Client: My target is an ADP-ribosyl cyclase/cyclic ADP-ribose hydrolase from Myrtoideae, or possibly one domain of it: MDSGKSSEAGSSGAGGASSATDYEVFLSFRGLDTRQGFTDFLYHDMLDANIRVFLDKEELHVGKEIAGELPKAIEKSRIYVPIFSKGYASSVWCLRELAHMVECWKSKPSEKEIMPIFYDVGSDDVKLKSPLYVGALGEHEKKYGRERREKWEDALQSVSRIRGWELKSQGYVCFH

The starting binder is this nanobody: EVQLVESGGGLVQAGGSLRLSCVASGITYSTYWLAWYRQPPGNERDWVATISLIFTDYADSVKGRFTVSRDNAKNTLYLQMNSLEPEDTATYYCWDENRQIWGQGTLVTVSS

Backbone model:
């Protein structure tokens, strides 16, 4: 939808130079862990700050292949916010999103940023220095093979080294 | 290339206020991990404040007096400094964490 300069009705493609899929922030999260709480709160706070945010409804994609619109939403977003929760790595959907976000970030590092949130987990869990994610990746290897497990591990480790926010479900905010 | 340019520094009496700006250029969108540092005369750079999206944090010495904010549409980072003290005298720098880039600095002098 583009807001026309000559009328009250806008026109698409020129509305602030954005399309309907041209997002500033992409939130990647495990819905079972954070949807009804932290992620919903964060999403609305970002909207209130006039940040264009993509909120993927993971539960609507269960059993589906990632296709068309989701990879394009990732490619069009400028800031990637993976919300690492205790169950994040149990979701193949989340791992596929993360891998694609890392690919986009590495291919256009001057245009893309990653801001990880460690929600009730530490960066060491994401670095695979504790068992929290290791078991889930082992199970995924049985179904999807070593090559895909290694790709998801590389994505986790790449992002775990990026400075981010450590948060607790009790409302604590730690910044380092 | 990406450049950070600070402005708004100057001479102010103790108890006064200043608002610093840091404009980012040479990027296609806002940088979201930005910070303010300051370098007092003859000393090392000290961290002052950080903003990342909607999250902020402050050094203990400035909490309650300084406020960091941003305007993403203008690619601009702000530092509102209130209740200034002579110890706040320094060259203030903005910092882009993701790109590891400093601005050139703006001098703030607080006289008694």
């Amino acid at each position: 939808m583009d807001s026309g300069k000559s009328s009250e009705a806008g026109s698409s493609g020129a509305g602030g130079a954005s399309s309907a899929t041209d997002y500033e922030v992409f939130l990647s999260f495990r819905g079972l862990d954070t949807r009804q709480g932290f992620t919903d709160f964060l999403y609305h706070d970002m909207l209130d700050a006039n940040i264009r945010v993509f909120l993927d409804k993971e539960e609507l994609h269960v059993g589906k292949e990632i296709a068309g619109e989701l990879p394009k939403a990732i490619e069009k977003s400028r800031i990637y916010v993976p919300i690492f929760s205790k169950g994040y790595a149990s979701s193949v959907w989340c791992l596929r999103e993360l891998a694609h976000m890392v690919e986009c970030w590495k291919s256009k590092p001057s245009e893309k940023e990653i801001m990880p949130i460690f929600y009730d987990v530490g960066s060491d869990d994401v670095k695979l220095k504790s068992p929290l994610y290791v078991g889930a990746l082992g199970e995924h290897e049985k179904k999807y093979g070593r090559e895909r497990r290694e790709k998801w591990e590389d994505a986790l480790q790449s992002v775990s080294r990026i400075r981010g926010w450590e948060l607790k479900s009790q409302g604590y905010v730690c910044f380092h | 290339e990406v450049q950070l340019v600070e402005s708004g520094g100057g001479l102010v009496q103790a108890g006064g206020s200043l608002r610093l700006s840091c404009v980012a250029s040479g990027i296609t969108y806002s940088t979201y991990w930005l910070a303010w540092y300051r370098q007092p005369p003859g000393n090392e750079r000290d961290w002052v404040a950080t903003i990342s999206l909607i999250f902020t944090d402050y050094a203990d010495s400035v909490k309650g007096r300084f406020t960091v904010s941003r305007d993403n549409a203008k690619n601009t980072l702000y530092l509102q400094m209130n209740s200034l003290e002579p110890e706040d005298t320094a060259t203030y720098y903005c910092w882009d964490e993701n790109r590891q880039i400093w601005g050139q600095g703006t001098l703030v002098t607080v006289s008694s």

How does it sit?

Consultant: All the structures and binding outcomes here are computed, not measured. Numbering runs sequentially along each chain, without an antibody scheme.

In CDR2, Leu53, Ile54 and Phe55 cover a largely hydrophobic target patch including Leu42, Met46, Met115, Ile117 and Trp165. In CDR1, Tyr32 rests on target Ile79, and Trp33 spreads across target Met115, Arg163 and Trp165. In CDR3, Glu97 forms a salt bridge with target Arg163, and Asn98 hydrogen-bonds to target Glu113.

Client: I'm worried Ile54→Val with Phe55→Leu might wreck binding. Should I be?

Consultant: No, binding is predicted to improve, making this the best design so far. Val54 keeps target Asp45 and trades Leu42 for Met46. Leu55 gives up target Met115 but holds Leu42, Ile117, Trp165 and Leu167. Framework residues Asp71 and Asn72 gain hydrogen bonds to target Asn50 and Ala49, so the smaller pair may let the nanobody settle closer.

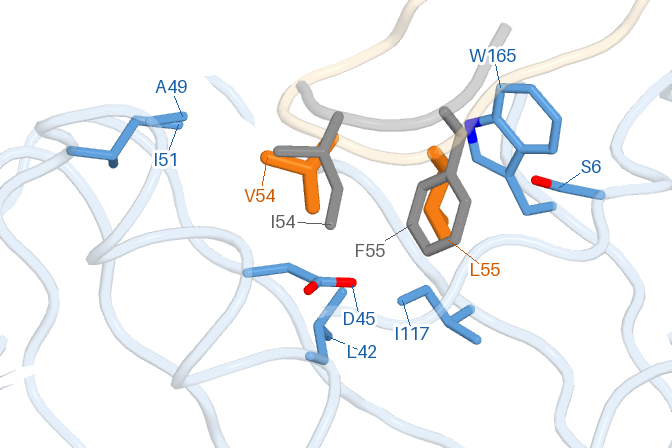
Phe55→Leu and Ile54→Val, old side chains gray and new ones orange, with target residues including Leu42, Asp45 and Trp165 in blue. The close-ups each come from a single predicted structure, whose polar contacts are dashed; the description keeps to bonds found in a majority of the models.

Client: Building on that, Leu53→Asn with Leu55→Trp: keep or toss?

Consultant: Toss; predicted binding is far worse. Leu53 normally nestles among target Val25, Met46, Ile79 and Met115, but this variant has no reliable placement. A polar amide probably suits that greasy patch poorly, and tryptophan may crowd Leu55's spot.

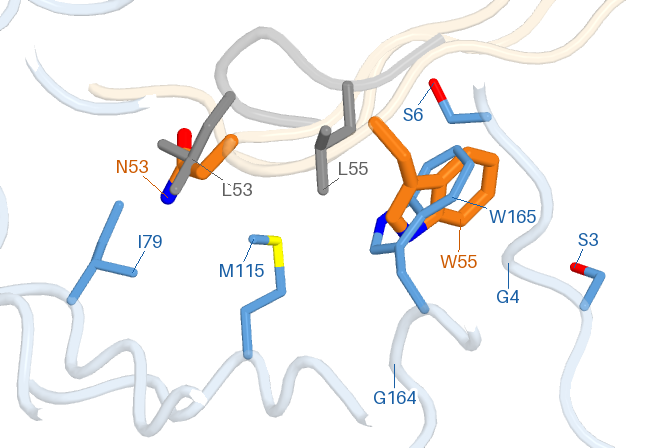
Leu55→Trp and Leu53→Asn laid onto the earlier pose, near target Ile79, Met115 and Trp165.

Client: Do Thr56→Ala, Asp57→Tyr and Tyr58→Val impair binding?

Consultant: Yes, modelled binding is severely impaired. Position 56 loses a glancing touch on target Trp165, position 57 still leans on that ring, and position 58 has no lasting contact either way. These small differences don't explain the drop.

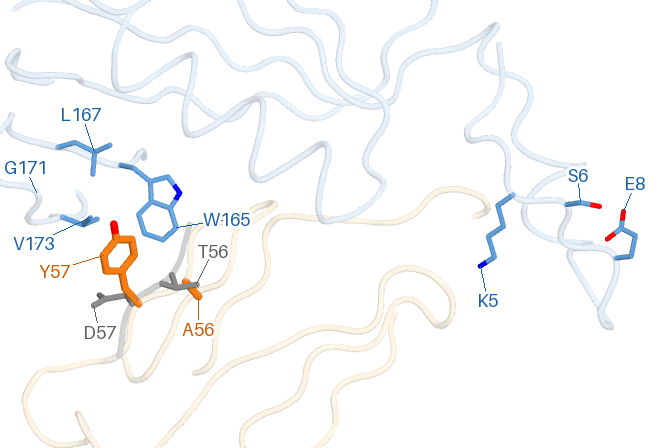
Asp57→Tyr and Thr56→Ala beside target Trp165, Leu167 and Val173.

Client: Evaluate Val54→Leu with Asp57→Thr: better binder, worse or equivalent?

Consultant: Worse, by prediction. Thr57 stays on target Trp165, and Leu54 adds target Ala49. However, binder Leu53, Leu55 and Asp71 lose target Met46, Leu42 and Asn50, respectively. The longer side chain at 54 may prop its neighbours away.

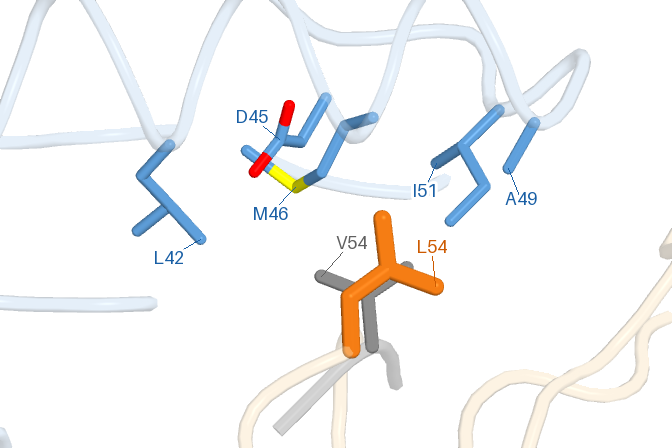
Val54→Leu among target Asp45, Met46 and Ala49.

Client: If Ser52→Asp and Leu55→Phe were made, would binding suffer?

Consultant: Yes, it is expected to suffer badly, and no trustworthy pose emerges. Ser52 ordinarily hydrogen-bonds to target Trp165. Aspartate may bury a charge there, while phenylalanine restores bulk nearby; their effects can't be separated.

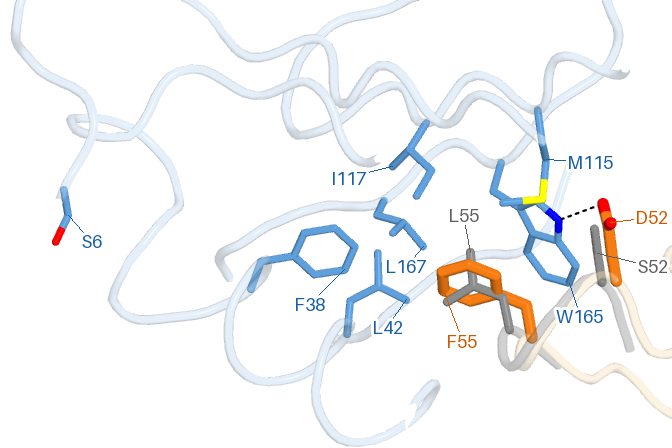
Leu55→Phe and Ser52→Asp near target Leu42, Met115 and Trp165.

Client: Should I worry about Ser52→Leu with Tyr58→Ile?

Consultant: No, predicted binding stays about the same, so neither is adopted. Leu52 touches target Trp165 without serine's hydrogen bond, and position 58 remains unengaged. The binder shifts: Tyr32 gains target Glu24 and Ile51, while Leu53 loses target Val25, Ile79 and Met115. Gains and losses may cancel.

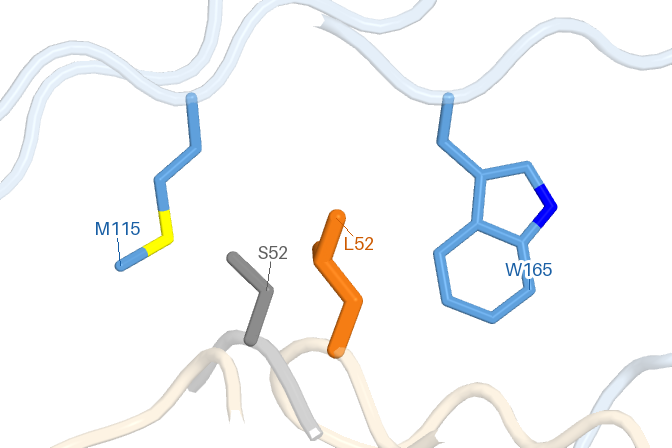
Ser52→Leu beside target Met115 and Trp165.

Client: Tyr29→Phe with Tyr32→Ala: keep or toss?

Consultant: Either; computed binding hardly changes, and the best design so far stands. Position 29 leaves target Glu24. Ala32 only grazes target Glu113, where tyrosine also covers Ile79 and Met115. A shifted pose may compensate, with binder Thr28 hydrogen-bonding to target Ser110 and binder Thr31 reaching target Ile79.

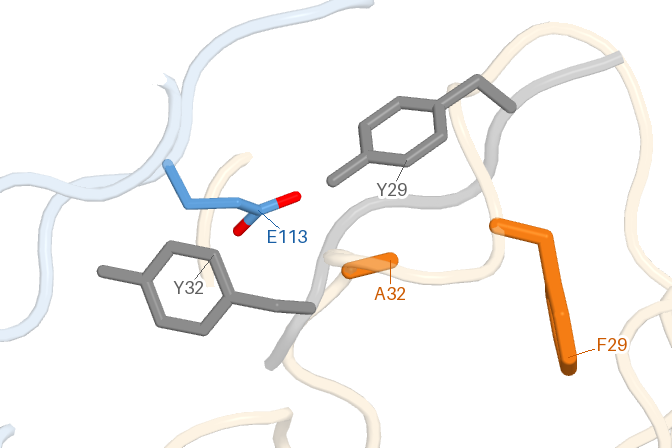
Tyr32→Ala and Tyr29→Phe with target Glu113, the old binder laid onto the new pose.

Client: Does Leu55→Ala with Asn98→Leu impair binding?

Consultant: Yes, greatly in the prediction, which leaves the pose uncertain. Alanine likely falls short of leucine's reach to target Leu42, Ile117 and Trp165, and Leu98 lacks the amide for hydrogen bonding to target Glu113. Either loss could matter.

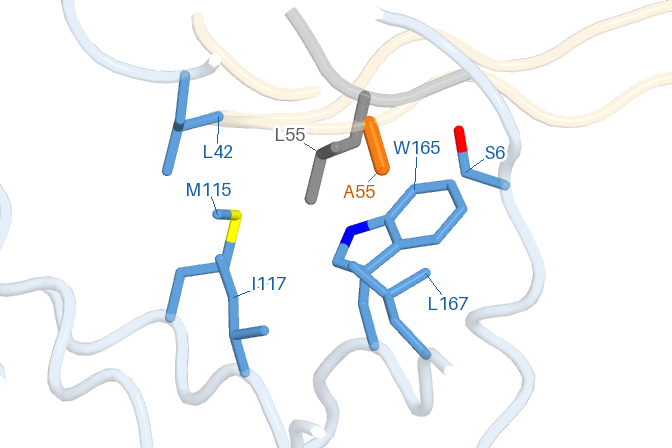
Leu55→Ala laid onto the earlier pose, near target Leu42, Ile117 and Trp165.

Client: How do Tyr32→Met, Leu55→Pro and Thr56→Asp rate: better, worse or equivalent?

Consultant: A far worse predicted binder, with no dependable pose. Proline may distort CDR2 and forfeit Leu55's hydrophobic packing, while Asp56 adds charge near target Trp165. The cost of removing Tyr32's ring from target Ile79 is unclear.

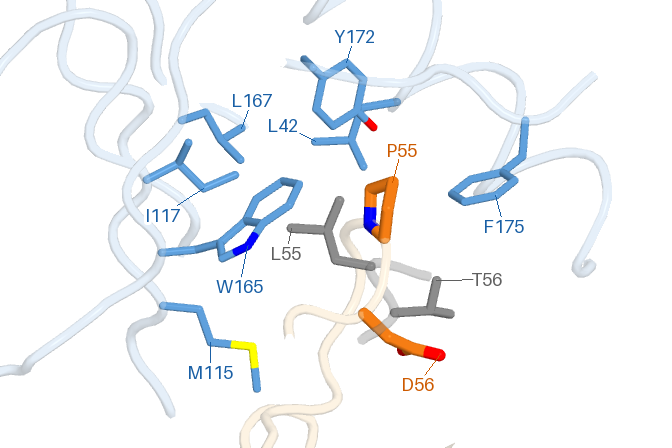
Leu55→Pro and Thr56→Asp near target Ile117, Trp165 and Leu167.

Client: Would binding suffer with Tyr29→Arg, Tyr32→Asp and Ser52→Phe?

Consultant: Yes, modelled binding falls sharply. Arg29 forms a salt bridge with target Glu24 and Phe52 reaches target Met115, but Asp32 loses tyrosine's contacts. The pose moves, taking Leu53 off target Ile79 and Met115, and Leu55 off target Ile117. The lost packing seems to outweigh the gains.

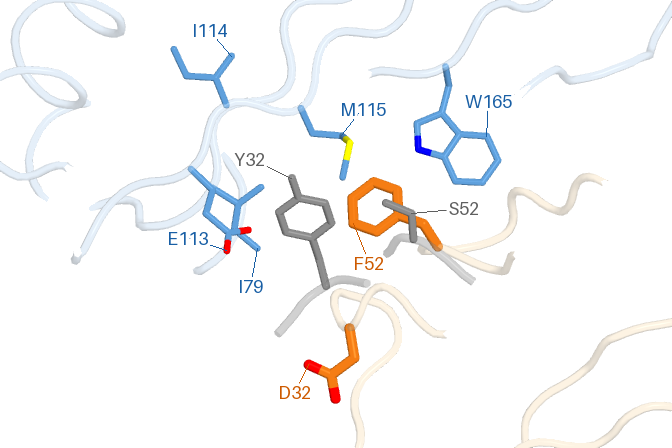
Ser52→Phe and Tyr32→Asp near target Ile79, Met115 and Trp165.

Client: I'm worried Tyr32→Pro might wreck binding. Should I be?

Consultant: No, it is predicted to enhance it, and this becomes the best design so far. Proline keeps target Ile79 and Glu113, though not Met115. Contacts alone don't explain the gain; proline restricts the backbone and may hold CDR1 in a suitable shape.

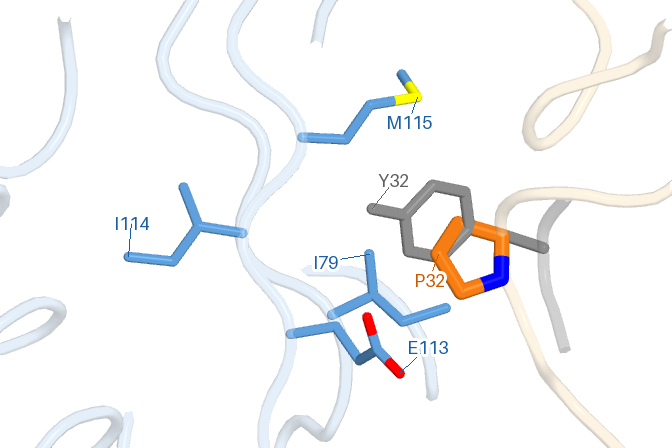
Tyr32→Pro beside target Ile79, Glu113 and Met115.

Client: Thr28→Ser with Asp57→Leu: keep or toss?

Consultant: Toss; computed binding is much worse. Position 28 has no steady partner before or after, while Leu57 adds target Phe175 to Trp165. But the binder shifts, and its Asp71, Asn72 and Ala73 lose their hold on target Ala49 and Asn50, plausibly the greater cost.

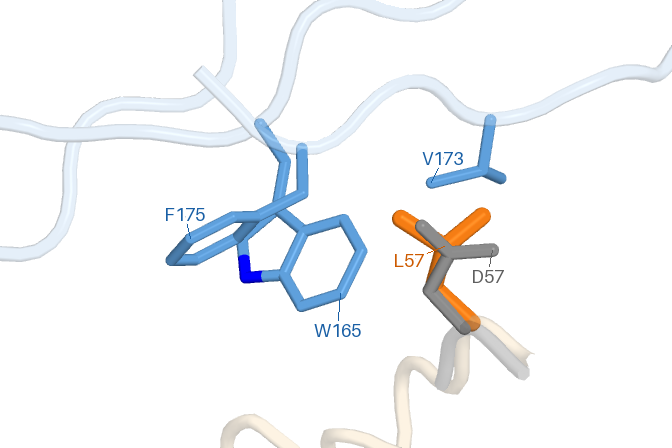
Asp57→Leu near target Trp165, Val173 and Phe175.

Client: Do Trp33→Arg and Ser52→Ala impair binding?

Consultant: No, they improve predicted binding, and both carry forward. Arg33 gives up tryptophan's packing on target Arg163, Gly164 and Trp165, keeps Met115 and forms a salt bridge with Glu113. Arginine may suit this spot by offering both a hydrocarbon stem and a charged tip. Ala52 stays against target Trp165 and could share the credit.

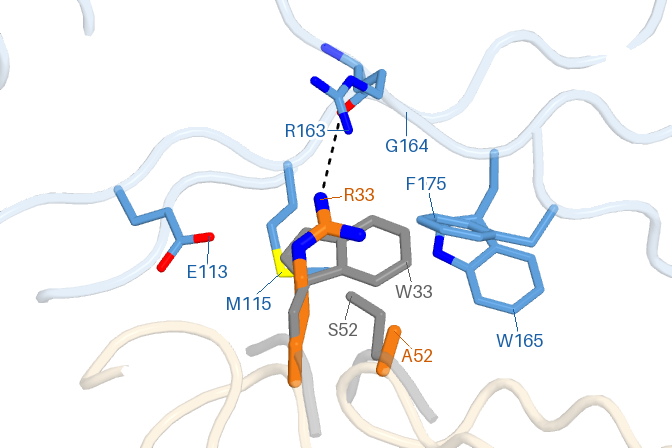
Trp33→Arg and Ser52→Ala near target Glu113, Met115, Arg163 and Trp165.

Client: Evaluate Ser30→Ile, Thr31→Ser and Asp57→Leu: better, worse or equivalent?

Consultant: Better in the prediction, and now the best design so far. Position 30 swaps a backbone hydrogen bond to target Arg78 for a faint touch, and position 31 remains unengaged. Leu57 lies on target Trp165, which Asp57 no longer steadily reaches. Leucine suits an aromatic surface, but it also appears in the failed Thr28→Ser variant, so its value seems to depend on context.

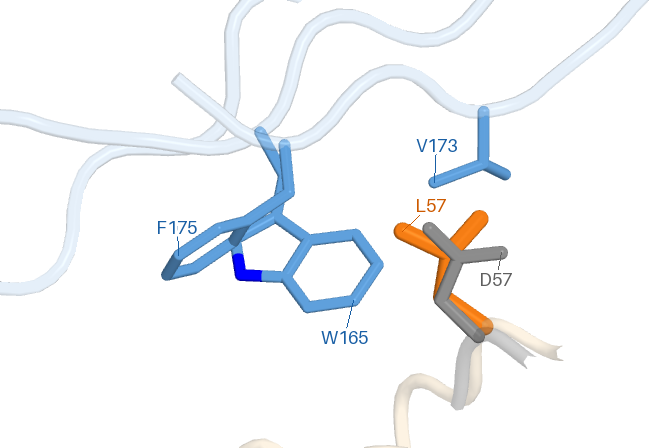
Asp57→Leu with target Trp165, Val173 and Phe175.

Client: If Tyr29→Leu, Leu53→Ile and Val54→Leu were made, would binding suffer?

Consultant: Yes, a large loss is predicted, with no convincing placement. Isoleucine branches nearer the backbone and may spoil Leu53's fit against target Met46 and Met115. Extra bulk at 54, or taking Tyr29's ring off target Arg78, could also contribute.

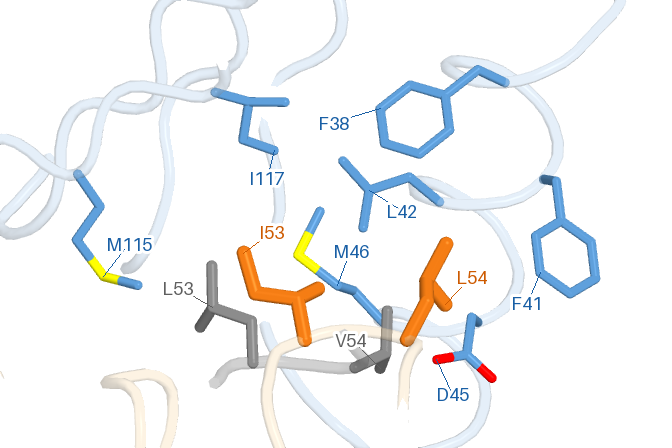
Leu53→Ile and Val54→Leu near target Leu42, Asp45, Met46 and Met115.

Client: Should Val54→Met with Leu57→Met worry me?

Consultant: Yes, binding is predicted to worsen greatly. Met54 extends beyond target Asp45 and Met46 to Ala49 and Ile51, while Met57 trades target Trp165 for Phe175. Leaving that tryptophan and immobilizing two flexible chains may cost more than the added contacts return.

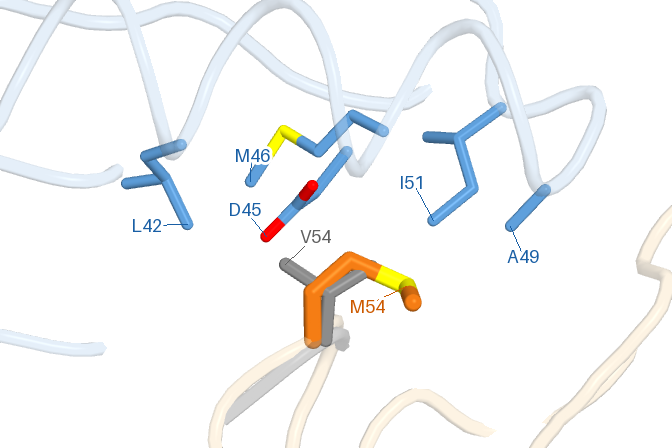
Val54→Met among target Asp45, Met46, Ala49 and Ile51.

Client: Arg33→Glu: keep or toss?

Consultant: Toss; modelled binding worsens. Arg33 sits near the like charge of target Arg163, and glutamate turns that into a salt bridge. But the bridge to target Glu113 disappears, and binder positions 32 and 33 both leave target Met115. Those interactions appear to be worth more.

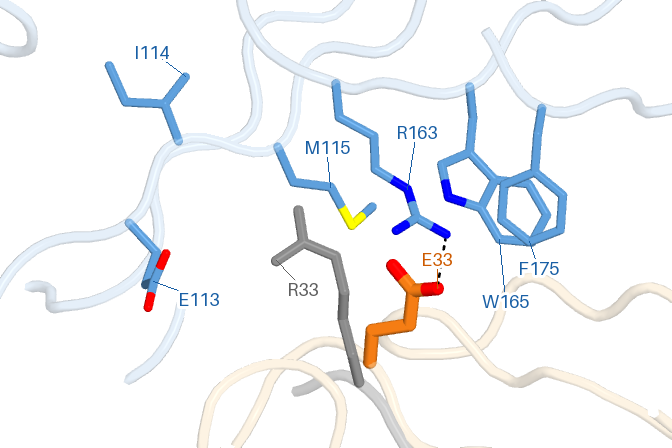
Arg33→Glu near target Glu113, Met115 and Arg163.

Client: Do Tyr29→Arg, Val54→Ile and Leu57→Ala impair binding?

Consultant: Yes, predicted binding drops steeply. Arg29 replaces a ring with a positive charge beside target Arg78. Ile54 adds target Leu42 and Ala57 still meets target Trp165, but binder Asp71 and Asn72 lose hydrogen bonds to target Asn50 and Glu24. Repulsion and a loosened framework contact are plausible causes.

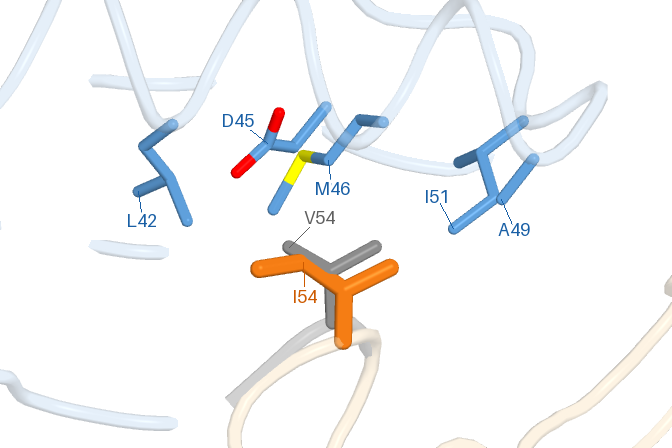
Val54→Ile beside target Leu42, Asp45 and Met46.

Client: Which design is best overall?

Consultant: The one combining Ser30→Ile, Thr31→Ser, Tyr32→Pro, Trp33→Arg, Ser52→Ala, Ile54→Val, Phe55→Leu and Asp57→Leu. It is predicted to bind far better than the start, with a confidently modelled interface.

Its sequence is: EVQLVESGGGLVQAGGSLRLSCVASGITYISPRLAWYRQPPGNERDWVATIALVLTLYADSVKGRFTVSRDNAKNTLYLQMNSLEPEDTATYYCWDENRQIWGQGTLVTVSS

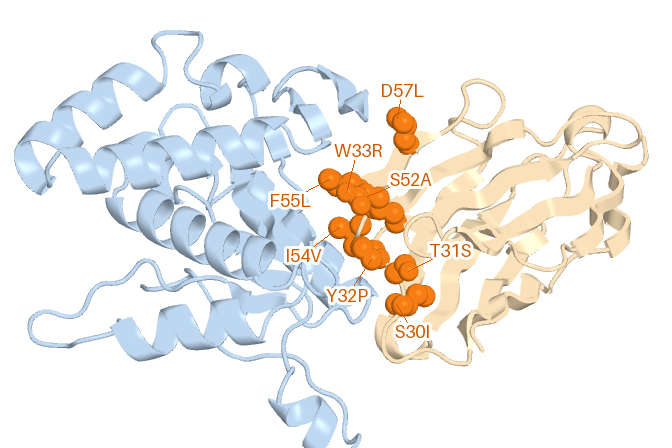
The final complex, target pale blue and binder pale orange, with side chains that differ from the start as orange spheres.

Client: So what does this target want from a binder?

Consultant: The predictions favor compact aliphatic side chains in CDR2: Leu53 against target Val25, Met46, Ile79 and Met115; Val54 against the target helix at Asp45 and Met46; and Ala52, Leu55 and Leu57 around target Trp165. In CDR1, they favor Pro32 on target Ile79 and a positive Arg33 paired with target Glu113. Polar contacts complete the interface, from binder Glu97 and Asn98 to target Arg163 and Glu113, and from framework Asp71 and Asn72 to target Asn50, Ala49 and Glu24.

They disfavor a negative charge at binder position 33, and variants that enlarge Val54, replace Leu53 or Leu55, or gain local contacts while loosening the framework's hold. Only Tyr32→Pro and Arg33→Glu appear as lone substitutions, so the other preferences are inferred from combinations.